Editing a minibinder against S-adenosylmethionine decarboxylase proenzyme

The target was S-adenosylmethionine decarboxylase proenzyme.

Target sequence: MNALAQLGMVSEHPSNNQISSAPFSSEDDRKDYFVEKDGMKFAGTHLLVDLWDARNLDDPAQIDRTLCEAAVTAGATILHSHFHHFTPNGGVSGVVVLAESHISIHTWPERNFAAVDIFMCGACDPHLAIPVMQRLFQAGRIEVDEQRRGRVQL

Starting binder sequence: DLYEMLASMPDEDLFRLFFIIDRLAREAEESGADSAERQALYRILSNIYRIFSRRPDLQDRYREWAAQQ

Computed backbone of the complex, before any changes:
């Protein structure tokens, strides 16, 4: 297991470490790469972002640069990206693969609309991607839905 | 916390703040400001987008207000 992959997580409840009281329970003593935030423990934050009245939705290279900048701003590390340009309508579908995360997009240039899906773990804050995307896609209206994935009982 | 402070502002004060912070963020990008300065501005903007997501009518009102500036 790549024990170092989850750097920057809030690793434990600050005042309580008796979770590991079971005789052979090594799970509580192992590095836990889940995030602890707002009294919850979970795998990562998933944002569904709708960009309305948006521009710059039909050039895969420009979209790639925009999403990569958004990802870096959110604290993510980029591993790979791939974008497909649908001809003749000009829409773009693509993904940016991040260390233990991703961003995906599908655009409708003819409707000035893009659907973006951001999943980030660890110390990343996917909300920081939103101002970057708004500015570079020139979105007039943004709708965000947030889901915390992999919630565990404490 | 920052979200709750912003969410408690009168609507028009929030609009003015958002308008100013959005401009400062664009200027910081264009001037090559360091990542710490840009990230501070982005934290404010992102919290306002979270407020807008919970109050969609407010985002529409902001767009109308901003168009008159």
């Amino acid at each position: 297991m790549n024990a170092l992959a989850q750097l920057g997580m809030v690793s434990e409840h600050p005042s309580n470490n008796q979770i590991s009281s079971a005789p052979f329970s090594s799970e509580d003593d192992r590095k836990d790469y889940f995030v602890e935030k707002d009294g919850m423990k979970f795998a990562g934050t998933h944002l569904l972002v709708d960009l309305w009245d948006a521009r710059n939705l039909d050039d895969p290279a420009q979209i790639d640069r925009t999403l990569c900048e958004a990802a870096v701003t959110a604290g993510a590390t980029i591993l790979h990206s791939h974008f497909h340009h649908f001809t003749p309508n000009g829409g773009v579908s693509g993904v940016v693969v991040l260390a233990e995360s991703h961003i995906s997009i599908h655009t409708w240039p003819e409707r000035n609309f893009a659907a973006v899906d951001i999943f980030m773990c660890g110390a990343c804050d996917p909300h920081l991607a939103i101002p970057v995307m708004q500015r570079l896609f020139q979105a007039g209206r943004i709708e965000v839905d947030e889901q915390r994935r992999g919630r565990v009982q404490l | 916390d920052l979200y709750e402070m912003l969410a408690s502002m009168p609507d028009e004060d929030l609009f003015r703040l958002f308008f100013i912070i959005d401009r400062l963020a664009r200027e910081a990008e264009e001037s090559g400001a360091d990542s710490a300065e840009r990230q501070a501005l982005y934290r404010i903007l992102s919290n306002i987008y979270r407020i807008f997501s919970r109050r969609p009518d407010l985002q529409d009102r902001y767009r109308e207000w901003a168009a008159q500036q």

All structures and binding effects described here were predicted by computation, and none was measured.

1. The edits p.Glu29Asp, p.Gln59Ile and p.Arg63Ser were predicted to destabilize the complex relative to the starting binder, which remained the working design. Binder Asp29 kept a salt bridge to target Arg135 but no longer packed against it. On binder helix 4, Ile59 still touched target Arg141 but lost glutamine's hydrogen bond to the backbone of target Ile142. The short Ser63 gave up all of arginine's contacts, including a salt bridge to target Asp53. These lost polar links plausibly contributed to the decline.

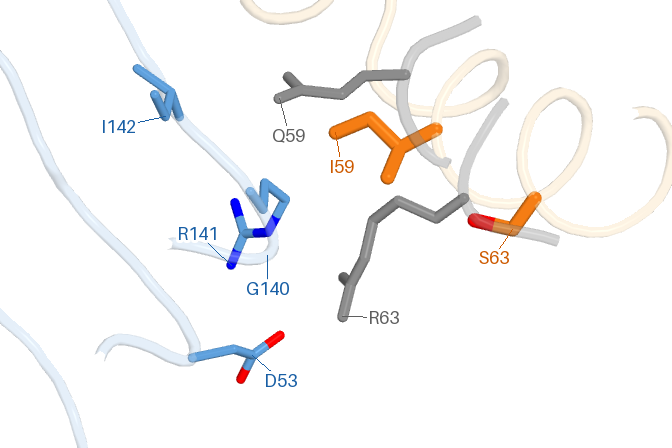
Binder edits p.Gln59Ile and p.Arg63Ser, with old side chains gray, new ones orange, and target Asp53, Gly140, Arg141 and Ile142 blue. Throughout, dashed lines are the polar contacts of just the one model drawn; a bond that most other predictions lack is treated as absent in the text.

2. The pair p.Arg38Lys and p.Ile51Val was disfavored by the calculation. Neither binder position made lasting contact with the target, before or after. Binder Gln39 stopped packing against target Leu128, but the contacts offered no direct explanation.

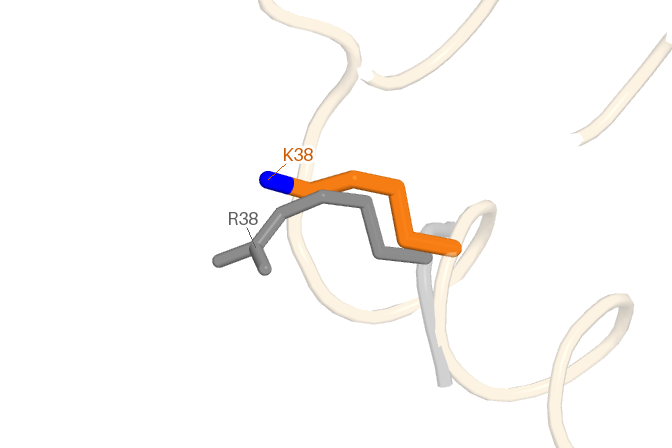
Binder edit p.Arg38Lys, with no target residue near enough to draw.

3. Combining p.Gln39Met, p.Arg50Val and p.Ser53Leu was predicted to destabilize the complex greatly. The binder could not be placed reliably, leaving only the old contacts as clues. Its Gln39 and Arg50 had rested against target Leu128 and His127, respectively, and its Ser53 had hydrogen-bonded to the backbone of target Val144, a bond that leucine's side chain cannot make.

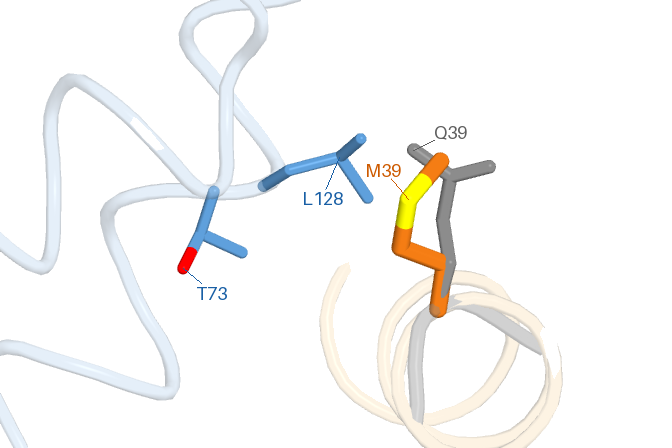
Binder edit p.Gln39Met, overlaid on the earlier pose, with target Thr73 and Leu128.

4. The variant with p.Ser46His and p.Arg63Ser was strongly disfavored, and its binding position was uncertain. Binder Ser46 had sat against target His127 and Pro131, where a histidine ring may have been too bulky. The milder decline of variant 1, which also carried Ser63, cast suspicion on His46, although the accompanying edits differed.

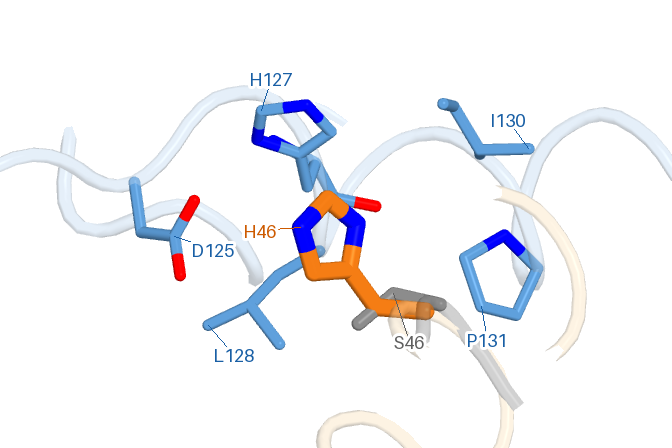
Binder edit p.Ser46His, overlaid on the earlier pose, with target residues including His127 and Pro131.

5. Together, p.Leu45Val and p.Tyr49Ile were predicted to destabilize the complex severely, and no dependable arrangement emerged. Binder Leu45 had touched target Pro131, while binder Tyr49 had covered target Ile130, Gln134 and Ile142. Both replacements are smaller and branch at the beta carbon, so they may have filled this largely nonpolar patch poorly or strained binder helix 3.

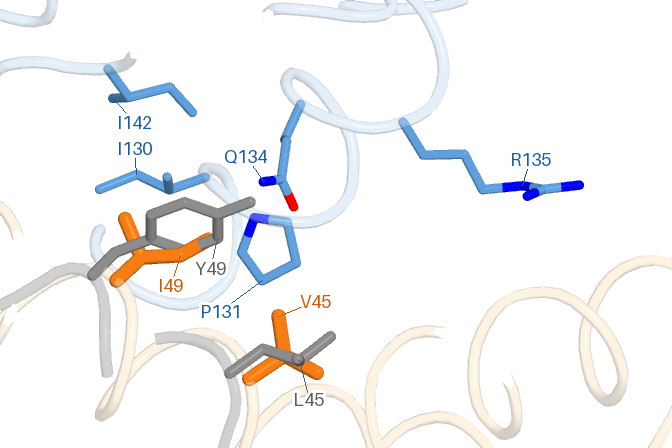
Binder edits p.Tyr49Ile and p.Leu45Val, with target Ile130, Pro131, Gln134, Arg135 and Ile142.

6. The edits p.Leu45Tyr and p.Gln59Val were heavily disfavored, leaving the binder's placement unresolved. Tyrosine may have crowded target Pro131, and valine lacks the amide with which binder Gln59 could bond to the backbone of target Ile142. The two effects could not be separated.

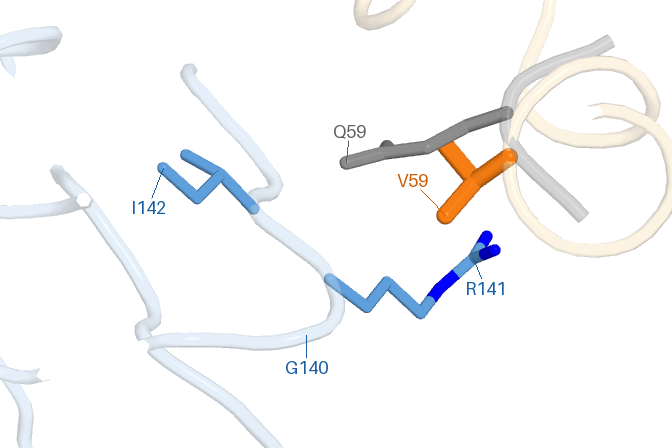
Binder edit p.Gln59Val, overlaid on the earlier pose, with target Gly140, Arg141 and Ile142.

7. With p.Gln39Ser and p.Arg43Thr, the complex was predicted to be much less stable, and its geometry was unreliable. Binder Gln39 had packed against target Leu128, and binder Arg43 had formed a salt bridge with target Asp125. The shorter, neutral replacements probably could not reach these partners.

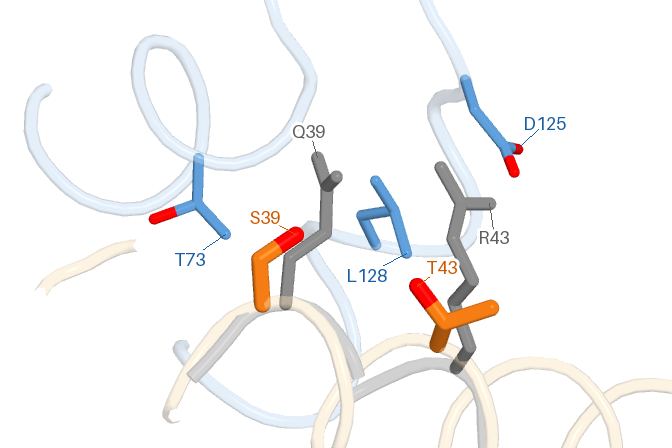
Binder edits p.Gln39Ser and p.Arg43Thr, with target Thr73, Asp125 and Leu128.

8. Introducing p.Arg26Met and p.Leu45Lys left predicted stability about unchanged, and neither edit was kept. Binder Met26 lost arginine's contact with target Arg135, while binder Lys45 still lay against target Pro131, presumably through its hydrocarbon stem. A new salt bridge from binder Arg50 to target Glu146 may have offset some lost packing.

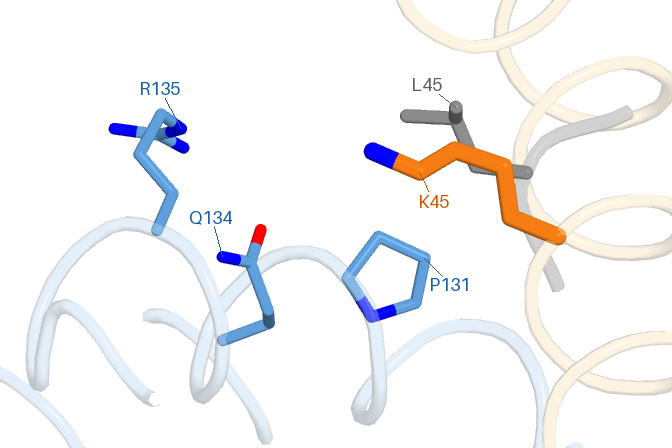
Binder edit p.Leu45Lys, with target Pro131, Gln134 and Arg135.

9. The variant carrying p.Glu30Arg and p.Pro56Tyr was predicted to stabilize the complex and became the working design. Neither new side chain engaged the target steadily, and the binder's loop residue Pro56 had only grazed target Arg141. Elsewhere, binder Arg50 gained a salt bridge to target Glu146, and binder Glu29 no longer sat near the like-charged target Glu69, though some packing was lost. Both electrostatic changes had also appeared in variant 8, so they did not fully explain the gain.

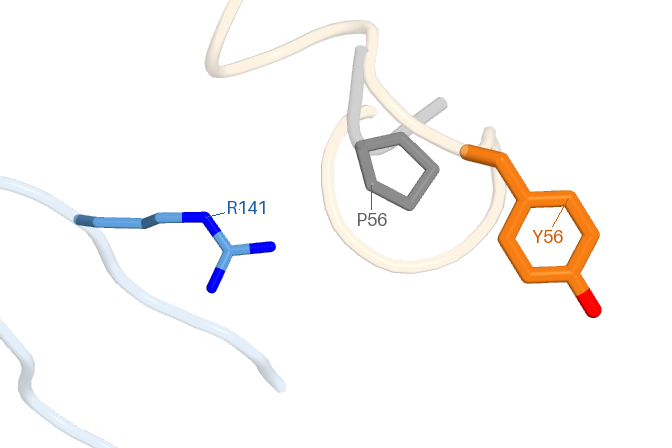
Binder edit p.Pro56Tyr, with target Arg141.

10. The pair p.Asp22Gln and p.Tyr49Phe was strongly disfavored against the new working design and gave no trustworthy bound structure. Binder Asp22 had formed a salt bridge with target Arg135, which neutral glutamine cannot do. Phenylalanine kept the ring that had met target Ile130 and Ile142 but lacked the hydroxyl. Either loss could have mattered.

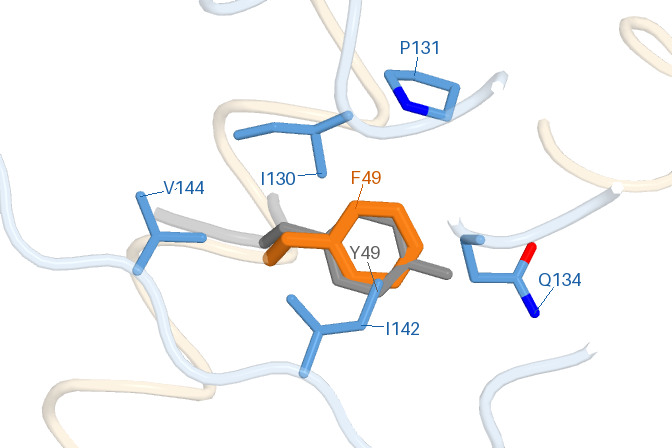
Binder edit p.Tyr49Phe, with target Ile130, Pro131, Gln134, Ile142 and Val144.

11. Combining p.Tyr49Ile and p.Arg63Gln was predicted to destabilize the complex greatly. Binder Ile49 still reached target Ile130 and Ile142 and added target Pro131, but binder Gln63 lost the salt bridge to target Asp53. The binder also shifted, losing contacts from its helix 2 to target Gln134 and Arg135. Nonpolar contact at position 49 was apparently insufficient to hold the original arrangement.

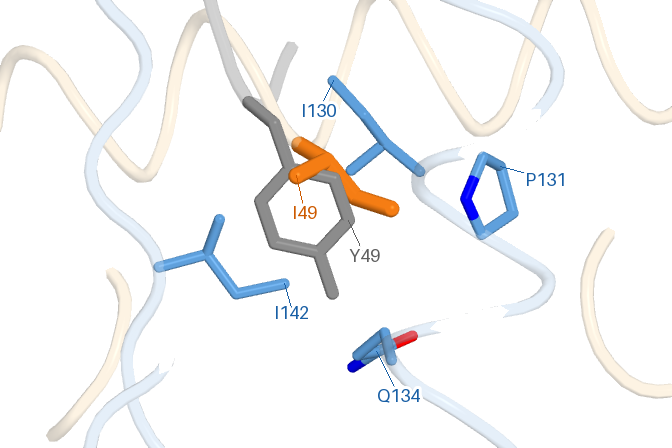
Binder edit p.Tyr49Ile, with target Ile130, Pro131, Gln134 and Ile142.

12. The edits p.Tyr42Glu and p.Ser53Val were sharply disfavored by the calculation, which could not position the binder with confidence. Binder Tyr42 had lain against target Thr73 and Pro131, a surface probably ill suited to a carboxylate. Valine also removed the hydroxyl available for bonding to the backbone of target Val144.

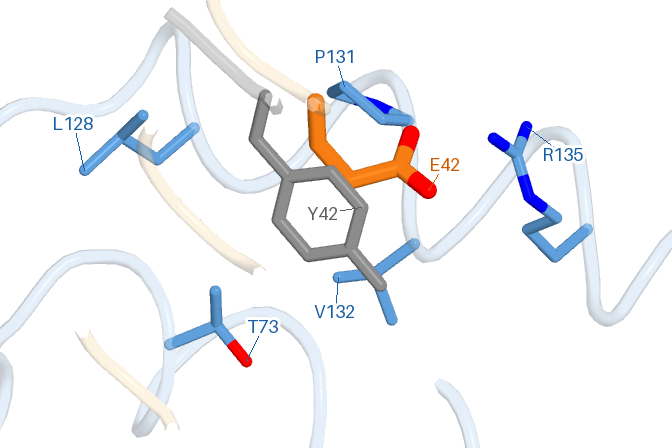
Binder edit p.Tyr42Glu, overlaid on the earlier pose, with target residues including Thr73, Pro131 and Val132.

13. Adding p.Ser35Leu and p.Ala40Arg was favored by the calculation, and both edits entered the working design. Binder Leu35 packed against target Thr73, where serine had made no steady contact, while position 40 remained without a target partner. Binder Arg63 also regained packing and a backbone hydrogen bond with target Gly140. Leucine's longer nonpolar reach was a plausible contributor, though it was not tested alone.

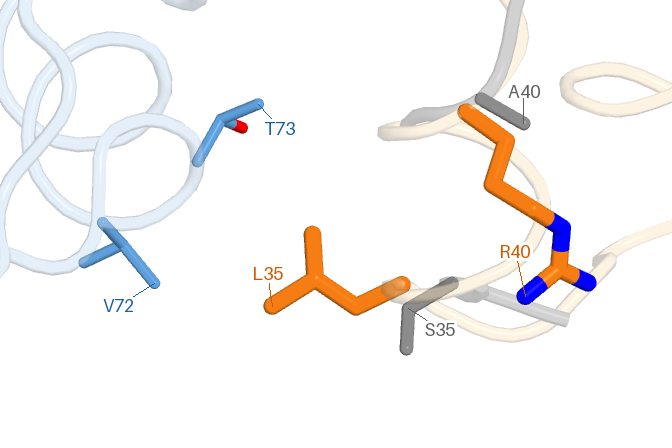
Binder edits p.Ser35Leu and p.Ala40Arg, with target Val72 and Thr73.

14. The variant with p.Glu29Tyr and p.Tyr42Thr was predicted to destabilize the complex severely. Binder Tyr29 replaced a salt bridge to target Arg135 with a hydrogen bond. Binder Thr42 touched only target Pro131, whereas the aromatic ring had also covered target Thr73 and Val132. The binder moved, and its Leu35, Gln39 and Arg50 each lost an interaction, suggesting that the disruption spread along helix 3.

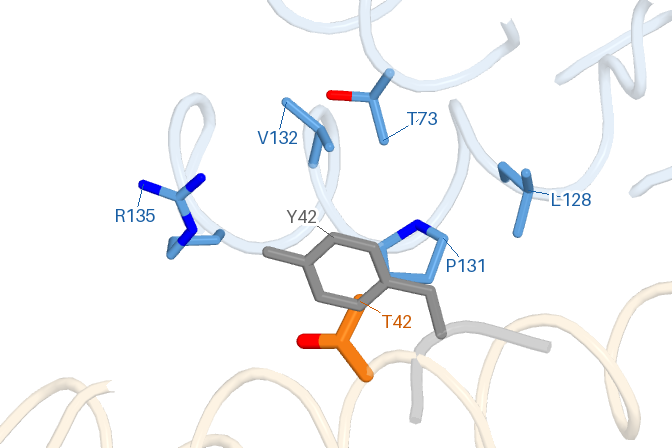
Binder edit p.Tyr42Thr, with target Thr73, Leu128, Pro131, Val132 and Arg135.

15. Together, p.Glu29Ile and p.Gln59Glu were strongly disfavored. Binder Ile29 touched target Arg135 without pairing with its charge. Binder Glu59 lost the hydrogen bond to the backbone of target Ile142, perhaps because a carboxylate, unlike an amide, cannot donate one. In the shifted complex, binder Leu35 left target Thr73, and binder Arg63 lost its salt bridge to target Asp53.

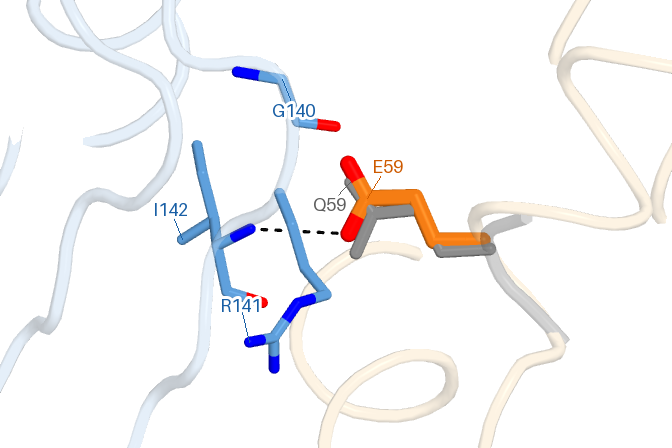
Binder edit p.Gln59Glu, with the old binder overlaid on the new pose beside target Gly140, Arg141 and Ile142.

16. For p.Arg26Lys with p.Tyr49Glu, the prediction was a large destabilization, with no reliable binding geometry. Binder Arg26 had hydrogen-bonded to target Gln134 and leaned on target Arg135, contacts that lysine might not reproduce. Glutamate at binder position 49 would have faced target Ile130 and Ile142, where burying a charge was likely costly.

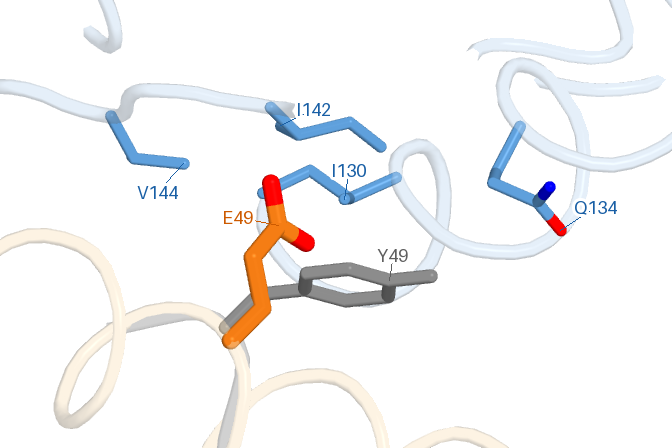
Binder edit p.Tyr49Glu, overlaid on the earlier pose, with target Ile130, Gln134, Ile142 and Val144.

17. The edits p.Ile21Thr, p.Ala25Ser and p.Ser46Ala were predicted to stabilize the complex, and all were carried into the working design. Binder Ala25 had only brushed target Arg135, whereas Ser25 hydrogen-bonded to it. Binder Ala46 preserved the packing against target His127 and Pro131, and position 21 had no lasting target contact in either form. The new hydrogen bond was a possible source of the gain.

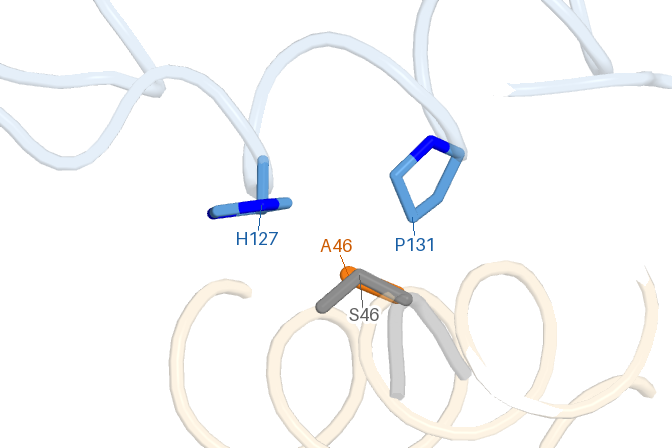
Binder edit p.Ser46Ala, with target His127 and Pro131.

18. Combining p.Met5Ala, p.Leu24Lys and p.Ala46Ser was neither clearly favored nor disfavored, so the working design stood. Binder positions 5 and 24 had no steady target partners before or after. The restored Ser46 touched target His127 but lost target Pro131. This suggested that either small residue was acceptable there, although the other edits could have masked a difference.

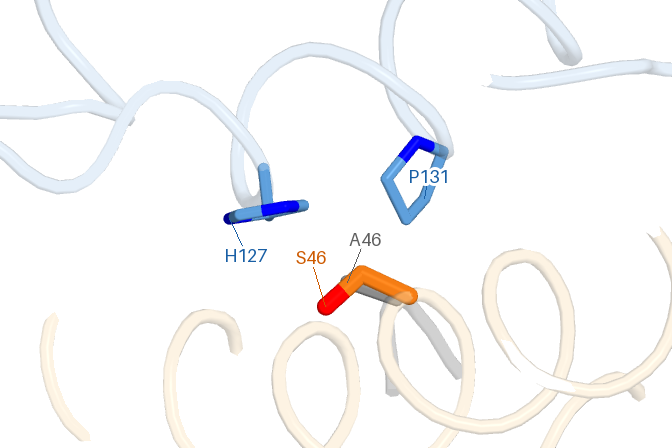
Binder edit p.Ala46Ser, with target His127 and Pro131.

The best design overall was variant 17, which the calculation strongly favored over the start. It carried p.Ile21Thr, p.Ala25Ser, p.Glu30Arg, p.Ser35Leu, p.Ala40Arg, p.Ser46Ala and p.Pro56Tyr, and its interface was predicted with confidence.

Final binder sequence: DLYEMLASMPDEDLFRLFFITDRLSREAERSGADLAERQRLYRILANIYRIFSRRYDLQDRYREWAAQQ

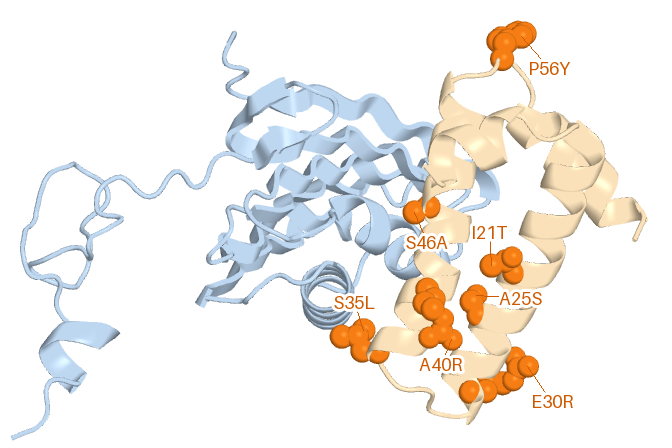
The whole final complex, with the target pale blue, the binder pale orange and side chains that differ from the start as orange spheres.

Against this target, the predictions favored a binder whose helix 3 supplied most of the packing: Tyr42 over target Thr73, Pro131 and Val132, Tyr49 against target Ile130 and Ile142, and Leu35 reaching target Thr73. They accepted a small alanine or serine at binder position 46, and leucine or lysine at 45. The long side chains of binder Gln39, Arg43 and Arg50 flanked this core, with Arg50 pairing with target Glu146.

Around it, the predictions favored specific polar partners. Binder Asp22, Ser25 and Glu29 offered negative charges and a hydroxyl to target Arg135. Binder Ser53, Gln59 and Arg63 hydrogen-bonded to the target's strand backbone at Val144, Ile142 and Gly140, respectively, and Arg63 also paired with target Asp53.

The calculation disfavored variants that replaced either central tyrosine, put a ring at binder position 45 or 46, or removed these polar anchors. Because every variant combined edits, each preference for a single position remained an inference.